User: My target is a Uma2 family endonuclease from Saccharopolyspora, and my binder is a nanobody.

Target: MKPITWPDHLLTLTEYAALPEDRSRHYELQEGVLTGAPRPGTWHQRVAYSMAFELEDVLPDEWEPICGMEVVVEERWPPTVRVPDVAIVPTRLIDQDMQMLSASDLLGVVEVSVPGSRTLDTVTKCSEYATAGIPLYWQVDPEPSVTLTDYRLAGDVYRIAWRGGGRFTSTESVRMCLDLELLGHRRSGGVP

Starting nanobody: QVQLQESGGGLVQPGGSLRLSCAASGSVGRFLSMGWYRQTPGNQRELVATISSRGSTYYADSLKGRFTISRENAENTVYLQMNSLKPEDTAIYYCKYTGYDYDGEPEYYWGQGTQVTVSS

In silico complex, binder last:
């Protein structure tokens, strides 16, 4: 479902924050333009939560993964706000009960692709996050088999440190090893 | 599809004036904003000015009132009047169109750019 009334102007951050909640839509702001997409399904959410759980196990105490929080990527006019599937956030900001996060505070973000996602959307977000100075960006594509692209900030652009399936090993910033095929599977021992 | 035709760039002495124009044509949907950005080598494009469908304008702080953006609704054309030009205004100036298409999806288009050179 699209917004009932399309804006006739670019939105400020204040106008964006004041929008009515819409349960059928996932709103973001791209250079002042309100955008919307259907909310992701349960499998997408499982992959995102699995990534968050894996990050929680390895992150130092001052960093926490948080899902589905709005991130101000560009506050200068015209503003950009994204809602990455996972953001790696300072614990002190979570303790403050923030309504929106600033990209400048993040260690990294994780995006899980939606089936049928457009390549341009991926390129756009990659550029936006790099320009905002986010050190780490992981793009996870869950279909046909789970792959991950590990983007790392070099200046104001990302370089690809790794891309593939199977076993992912990160040795910079966040130290972990993941079996990517397991991200979409039901967690063992966890279901009533 | 929206096509953008830019014109008005060129060489000018410091203190001079230029007027850029950008005409939008094609399958123009619901117009939200048009504007001008500029880019110097090795740098990202930076915002210069925007004008909304309602006529609201915004200017980058660094322009100090030297530039004026305006719009002709009947022709889908925006203009950037640049006065008191300085060498640091030398750049490629790009027109940007932002709107929604007929299906309500966001659409963005860039012009090919027009060179503005301010030198004595």
């Amino acid at each position: 479902m699209k917004p009932i009334t399309w804006p006739d102007h670019l939105l400020t951050l204040t106008e964006y924050a004041a929008l009515p909640e819409d349960r059928s839509r996932h709103y973001e702001l791209q250079e002042g333009v309100l955008t919307g997409a259907p909310r992701p399904g349960t499998w997408h959410q499982r992959v995102a939560y699995s990534m968050a759980f894996e990050l929680e196990d390895v992150l130092p105490d001052e960093w926490e993964p948080i899902c589905g929080m709005e991130v101000v990527v560009e506050e200068r006019w015209p503003p950009t706000v994204r809602v990455p599937d996972v953001a790696i956030v300072p614990t002190r900001l979570i303790d403050q009960d923030m309504q929106m996060l600033s990209a400048s505070d993040l260690l990294g973000v994780v995006e899980v692709s939606v089936p049928g996602s457009r390549t341009l959307d991926t390129v756009t977000k990659c550029s936006e996050y790099a320009t905002a100075g986010i050190p780490l960006y992981w793009q996870v594509d869950p279909e046909p088999s789970v792959t991950l692209t590990d983007y790392r900030l070099a200046g104001d652009v990302y370089r690809i440190a790794w891309r593939g399936g199977g076993r992912f090993t990160s040795t910079e910033s966040v130290r972990m090893c993941l079996d990517l095929e397991l991200l979409g599977h039901r967690r063992s021992g966890g279901v009533p | 599809q929206v096509q953008l035709q830019e014109s008005g760039g060129g060489l000018v002495q410091p203190g001079g004036s230029l007027r850029l124009s950008c005409a939008a044509s094609g399958s123009v949907g619901r117009f939200l904003s048009m504007g001008w950005y500029r880019q110097t080598p090795g740098n990202q494009r930076e915002l210069v000015a925007t004008i909304s469908s309602r006529g609201s304008t915004y200017y980058a702080d660094s322009l100090k009132g030297r530039f004026t953006i305006s719009r002709e609704n009947a022709e889908n054309t925006v203009y950037l009047q640049m006065n008191s030009l300085k060498p640091e205004d030398t750049a490629i100036y790009y027109c940007k169109y932002t709107g929604y298409d007929y299906d309500g999806e966001p659409e963005y288009y860039w012009g090919q750019g027009t060179q503005v050179t301010v030198s004595s």

Where do they meet?

Reply: Mainly at the target's Trp6 to Leu10 loop, the stretch from Gln30 to Thr35, and Trp77 and Pro78. Numbering runs sequentially along each chain. All structures and outcomes here are predictions from modelled interfaces, not measurements.

User: What about changing the binder's leucine 32 to tyrosine and serine 33 to arginine?

Reply: In CDR1, Leu32 touches target Asp8 and Val33, and Ser33 meets target Leu10. The variant ranks worse. It has no reliable pose, perhaps because the larger side chains lack room.

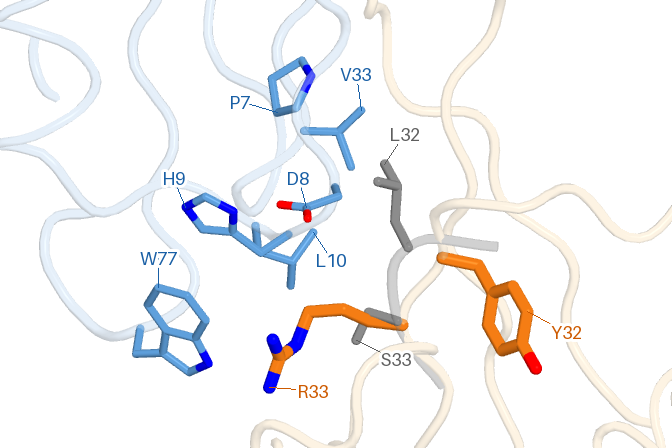
Leucine 32 to tyrosine and serine 33 to arginine, overlaid on the earlier pose, with old side chains gray, new ones orange and target residues, including Leu10 and Val33, blue. These views use one predicted model apiece and draw its polar contacts as dashes; the discussion ignores those that don't recur across predictions.

User: And arginine 54 to asparagine with proline 106 to alanine?

Reply: Arg54 in CDR2 forms a salt bridge with target Asp8, while Pro106 in CDR3 rests on target Val33 and Thr35. The pair is predicted to be beneficial and becomes the current lead. Asn54 touches target Asp8 and His9, with a backbone hydrogen bond to Asp8, while Ala106 makes little contact. Binder Ser52 gains a hydrogen bond to target Leu10's backbone, though Thr50 loses one to target Trp77. CDR2 may sit better overall.

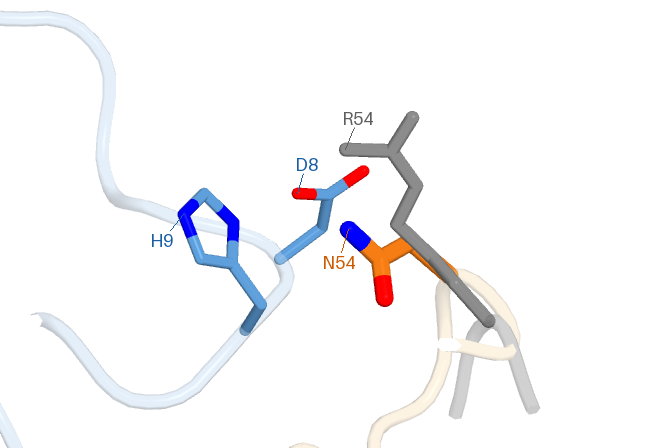
Arginine 54 to asparagine, beside target Asp8 and His9.

User: What does threonine 98 to phenylalanine do?

Reply: Thr98 in CDR3 touches only target Val33. This swap is predicted to boost binding greatly and is carried forward. Phe98 reaches target Leu10, Val33 and Pro78, probably filling a hydrophobic hollow between them. Binder Thr50 also regains its bond to target Trp77.

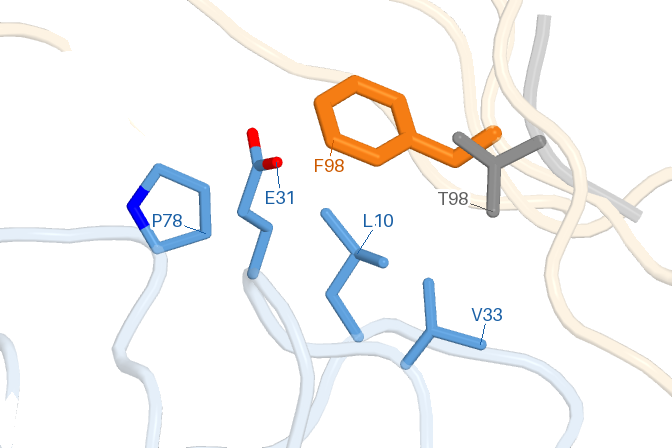
Threonine 98 to phenylalanine, among target Leu10, Val33 and Pro78.

User: How about serine 56 to arginine with phenylalanine 98 to isoleucine?

Reply: Ser56 in CDR2 grazes target His9, and Phe98 spans that hollow. The variant ranks far worse. Arg56 gains a salt bridge to target Glu15, but Ile98 keeps only target Val33, so lost packing may outweigh the new charge pair.

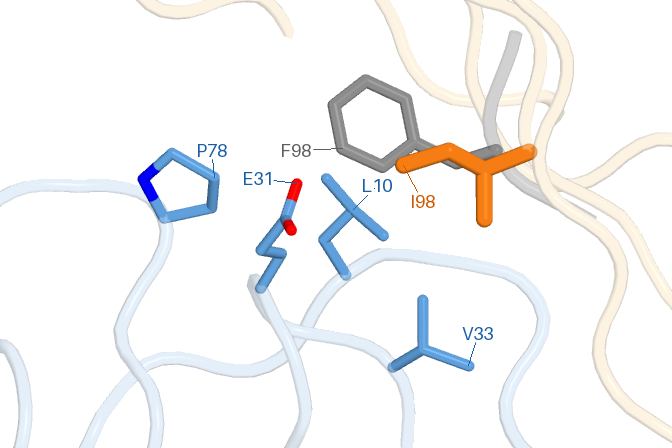
Phenylalanine 98 to isoleucine, near target Leu10, Val33 and Pro78.

User: Serine 33 to methionine and serine 56 to histidine?

Reply: Ser33 lies against target Leu10, and Ser56 skims target His9. The pair is predicted to be highly damaging. Met33 keeps its contact and His56 makes no lasting one, while hydrogen bonds to target Trp77 and Leu10 disappear. Methionine's bulk may displace CDR2.

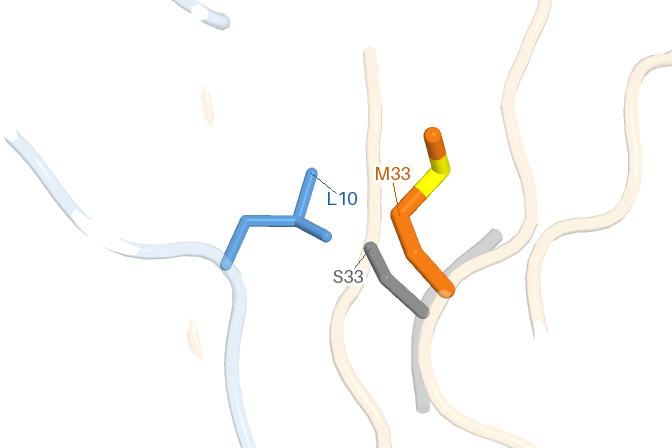
Serine 33 to methionine, beside target Leu10.

User: What of serine 33 to aspartate with tyrosine 108 to asparagine?

Reply: Ser33 meets target Leu10. Tyr108 in CDR3 lies across target Gln30, Glu31 and Val33, hydrogen bonding to Gln30's backbone. These swaps are predicted to destabilize the complex severely. No dependable pose emerges, and either a charge beside leucine or the missing ring could be responsible.

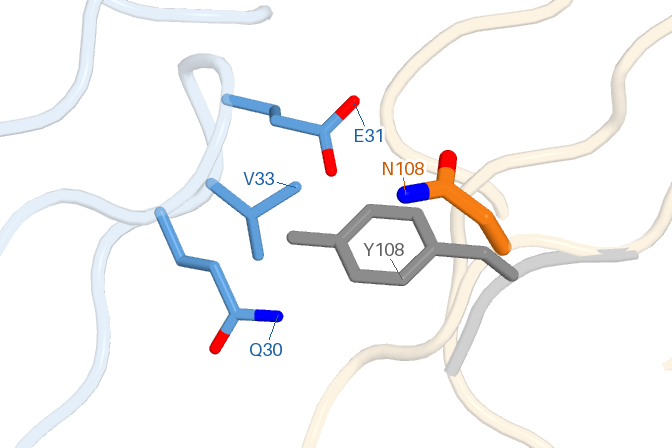
Tyrosine 108 to asparagine, overlaid on the earlier pose near target Gln30, Glu31 and Val33.

User: And serine 56 to asparagine alone?

Reply: Ser56 only brushes target His9. The swap is predicted to be neutral, so the current lead stays. Asn56 is just as peripheral, which probably explains why.

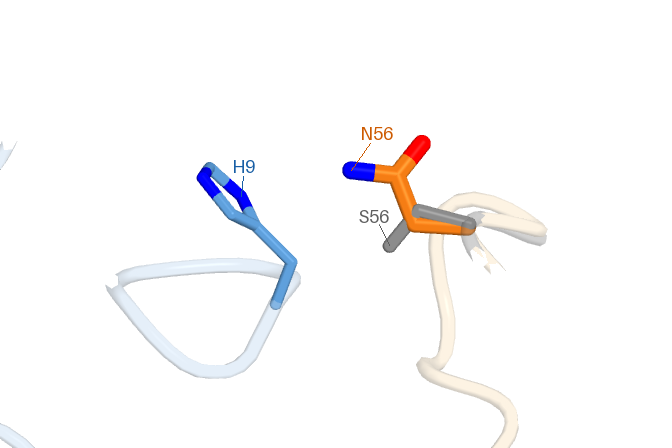
Serine 56 to asparagine, near target His9.

User: Leucine 32 to tyrosine with glycine 104 to serine?

Reply: Leu32 now nestles among target Asp8, His9, Leu10 and Val33, while Gly104 in CDR3 grazes target Trp6. The variant ranks far worse and cannot be placed reliably. Tyrosine may be too large here, though its effect is not isolated.

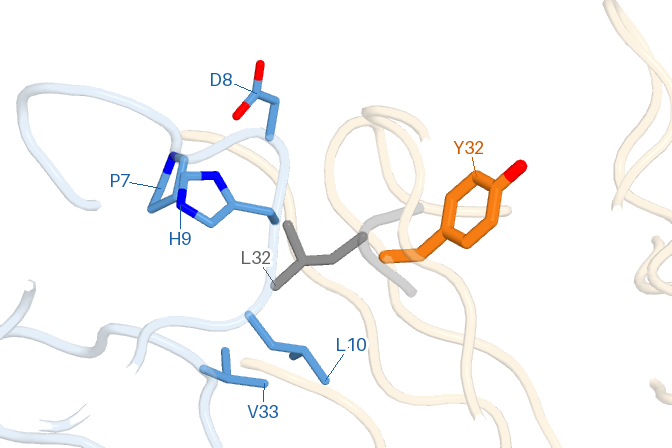
Leucine 32 to tyrosine, overlaid on the earlier pose near target Asp8, Leu10 and Val33.

User: What about phenylalanine 98 to threonine and tyrosine 108 to threonine?

Reply: Both rings touch target Val33, with Phe98 also reaching Leu10 and Pro78, and Tyr108 reaching Gln30 and Glu31. The pair is predicted to diminish binding. Thr98 retains only target Val33 and Thr108 has no stable partner, suggesting that too little surface is buried.

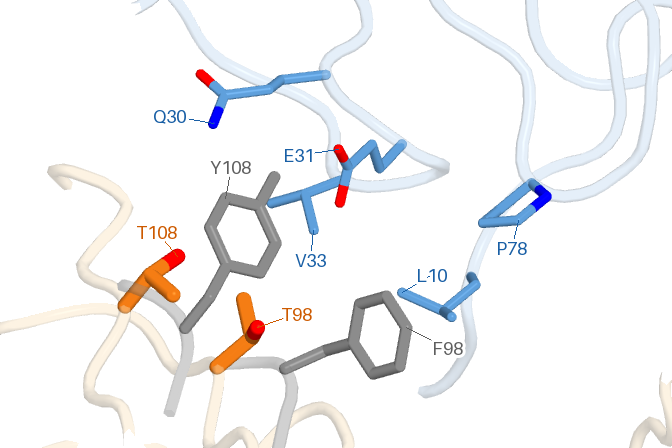
Phenylalanine 98 and tyrosine 108 each to threonine, near target Gln30, Val33 and Pro78.

User: How does tyrosine 100 to phenylalanine fare?

Reply: Tyr100 in CDR3 contacts target Trp6, Pro7, Val33 and Leu34, and hydrogen bonds to Leu34's backbone. The swap is predicted to be strongly deleterious, leaving no trustworthy pose. Only the hydroxyl is removed, so its hydrogen bonding probably anchors the loop.

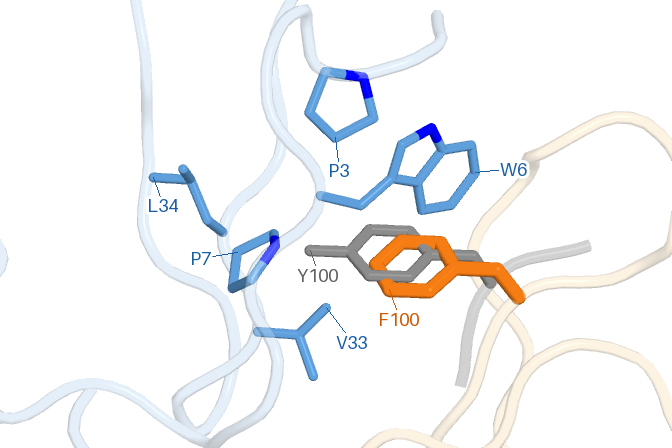
Tyrosine 100 to phenylalanine, overlaid on the earlier pose near target Trp6 and Leu34.

User: Leucine 32 to lysine with tyrosine 100 to glycine?

Reply: Both residues bridge the target's Trp6 to Leu10 loop and Val33. The variant ranks far worse, and its placement is uncertain. It plausibly suffers from burying a charge, losing an aromatic anchor, or both.

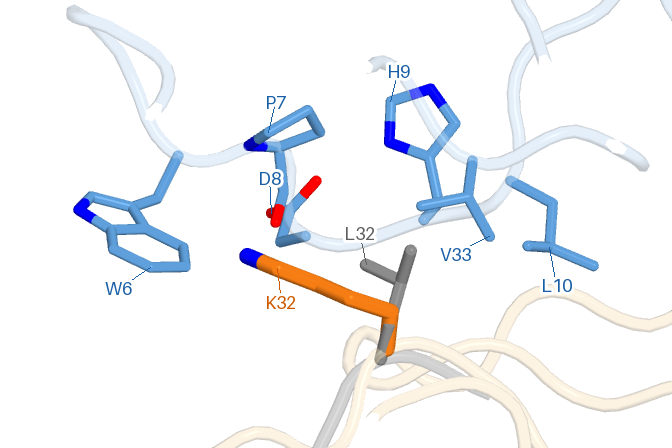
Leucine 32 to lysine, overlaid on the earlier pose near target Asp8, Leu10 and Val33.

User: And valine 28 to isoleucine with serine 52 to asparagine?

Reply: Val28 in CDR1 has no regular target contact. Ser52 touches target His9 and bonds to Leu10's backbone. The pair is predicted to be advantageous and becomes the current lead. Ile28 stays off the target, Asn52 keeps serine's contacts, and binder Asn54 and Thr50 let go of target Asp8 and Leu10, respectively. The contacts do not explain the gain.

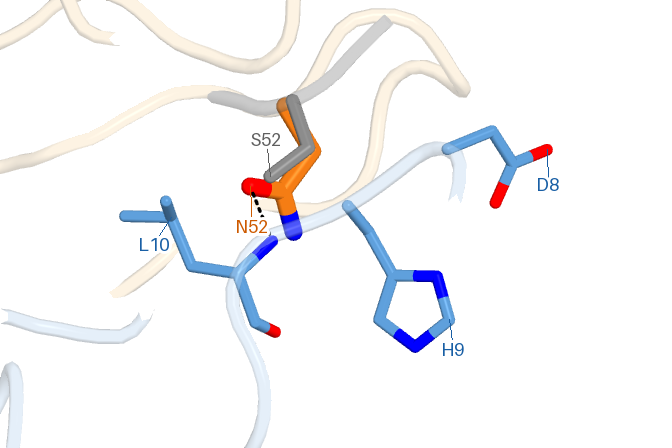
Serine 52 to asparagine, beside target His9 and Leu10.

User: Threonine 50 to valine and tyrosine 102 to serine?

Reply: Thr50 in CDR2 hydrogen bonds to target Trp77, while Tyr102 in CDR3 has no consistent partner. The swaps are predicted to be tolerated, ranking about level, and are not kept. Val50 packs against target Trp77 and binder Asn54 regains target Asp8, perhaps offsetting the lost bond and Phe98's lost contact with target Pro78.

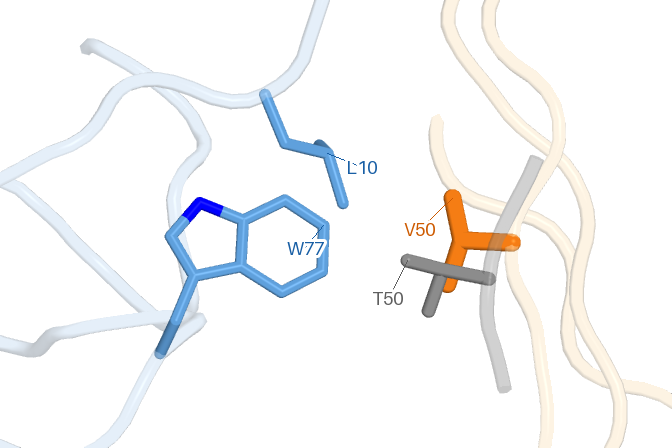
Threonine 50 to valine, near target Leu10 and Trp77.

User: What about glycine 99 to methionine with tyrosine 100 to tryptophan?

Reply: Gly99 in CDR3 skims target Val33, and Tyr100 holds target Trp6, Val33 and Leu34. This variant is predicted to diminish binding sharply. It finds no convincing pose, possibly because it adds bulk and removes the hydroxyl.

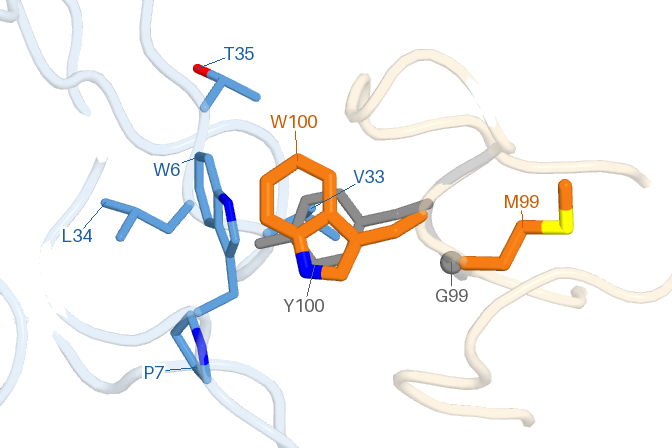
Glycine 99 to methionine and tyrosine 100 to tryptophan, overlaid on the earlier pose near target Trp6, Val33 and Leu34.

User: Glycine 99 to asparagine with tyrosine 108 to threonine?

Reply: Gly99 brushes target Val33, and Tyr108 covers target Gln30 and Val33. The combination is predicted to be very damaging, with no reliable placement. Losing the ring or glycine's backbone freedom could explain it.

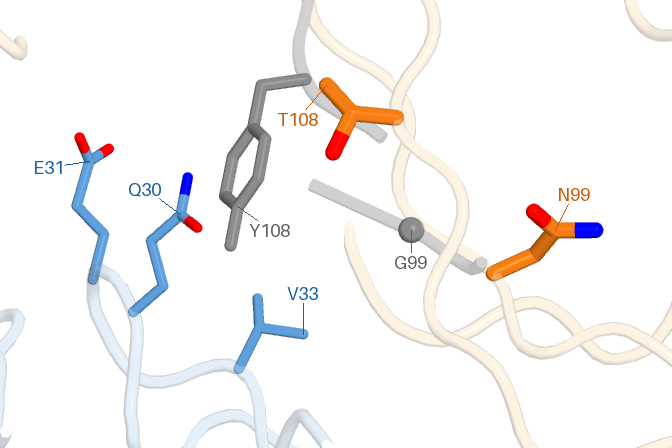
Glycine 99 to asparagine and tyrosine 108 to threonine, near target Gln30 and Val33.

User: How about glycine 29 to phenylalanine with threonine 50 to valine?

Reply: Gly29 in CDR1 makes no lasting contact, and Thr50 bonds to target Trp77. The variant ranks far worse and lacks a dependable pose. Since Val50 is tolerated in another pairing, the likelier cause is Phe29 distorting CDR1.

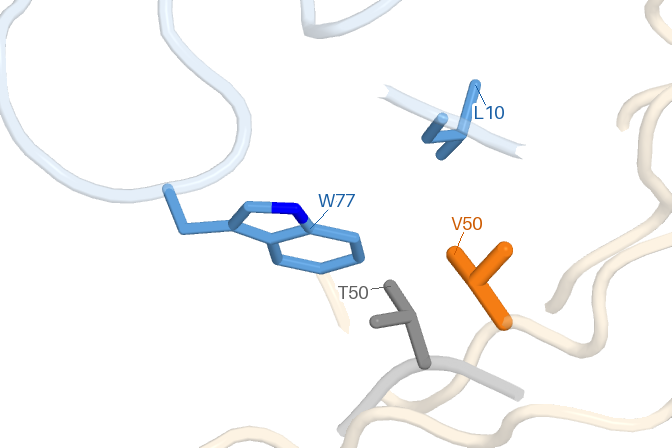
Threonine 50 to valine, beside target Leu10 and Trp77.

User: Phenylalanine 98 to isoleucine with tyrosine 108 to threonine?

Reply: Together the rings cover target Leu10, Gln30, Val33 and Pro78. Replacing them is predicted to destabilize the complex greatly. Ile98 touches target Leu10 and Val33 but misses Pro78, and Thr108 holds nothing steadily, so both seem too short.

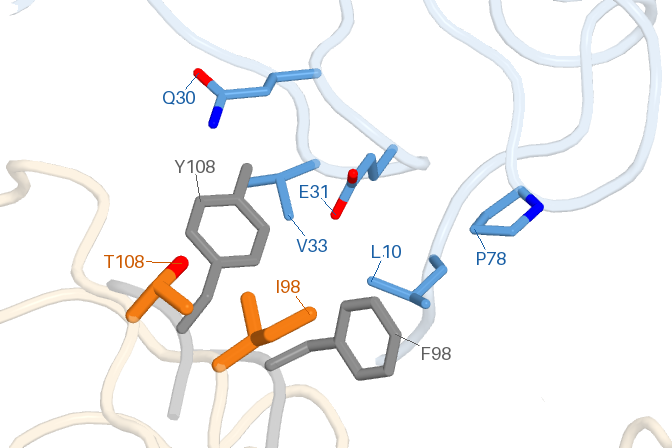
Phenylalanine 98 to isoleucine and tyrosine 108 to threonine, near target Gln30, Val33 and Pro78.

User: And arginine 30 to tyrosine with asparagine 52 to glutamate?

Reply: Arg30 in CDR1 hydrogen bonds to the backbone of target Trp6 and Pro7, and Asn52 to that of target Leu10. The pair is predicted to be severely deleterious. No clear pose results, perhaps because the new side chains cannot reproduce those bonds.

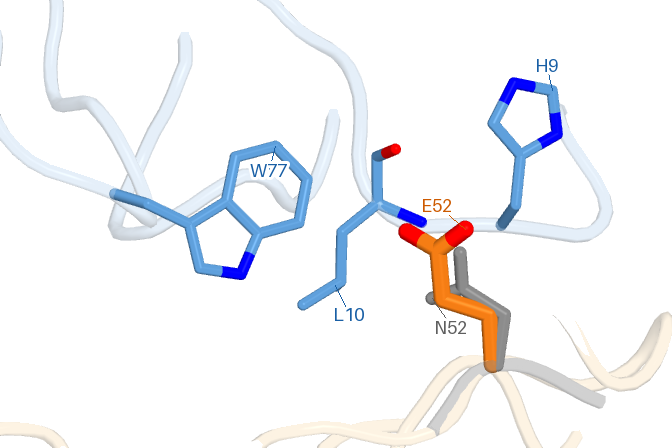
Asparagine 52 to glutamate, overlaid on the earlier pose near target His9, Leu10 and Trp77.

User: Which design ranks best overall?

Reply: The one combining valine 28 to isoleucine, serine 52 to asparagine, arginine 54 to asparagine, threonine 98 to phenylalanine and proline 106 to alanine. It ranks far better than the start, with a confidently predicted interface.

Final nanobody: QVQLQESGGGLVQPGGSLRLSCAASGSIGRFLSMGWYRQTPGNQRELVATINSNGSTYYADSLKGRFTISRENAENTVYLQMNSLKPEDTAIYYCKYFGYDYDGEAEYYWGQGTQVTVSS

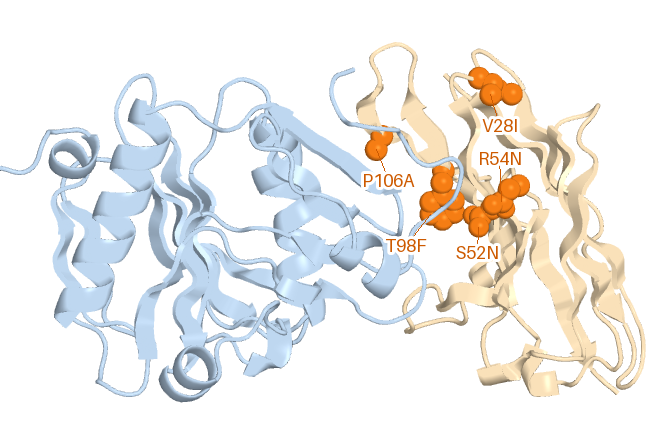
The final complex, with the target pale blue, the binder pale orange and side chains that differ from the start as orange spheres.

User: What does this target want from a binder?

Reply: The predictions favor CDR3 aromatics around target Val33: Phe98 reaching target Leu10 and Pro78, and Tyr100 and Tyr108 bonding to the target backbone. Single swaps support Phe98 and Tyr100, whereas the case for Tyr108 rests on pairs.

They also favor keeping the binder's aliphatic Leu32, small Ser33 and backbone hydrogen bonders at 30 and 52. Binder Leu47, Thr50 and Tyr58 meet target Trp77, and Lys96 pairs with target Glu31, though of these only Thr50 is varied.

The changes to avoid in the binder appear to be shrinking those aromatics, removing Tyr100's hydroxyl and, less certainly, adding bulk or charge at 32 and 33 or replacing Gly29 and Gly99.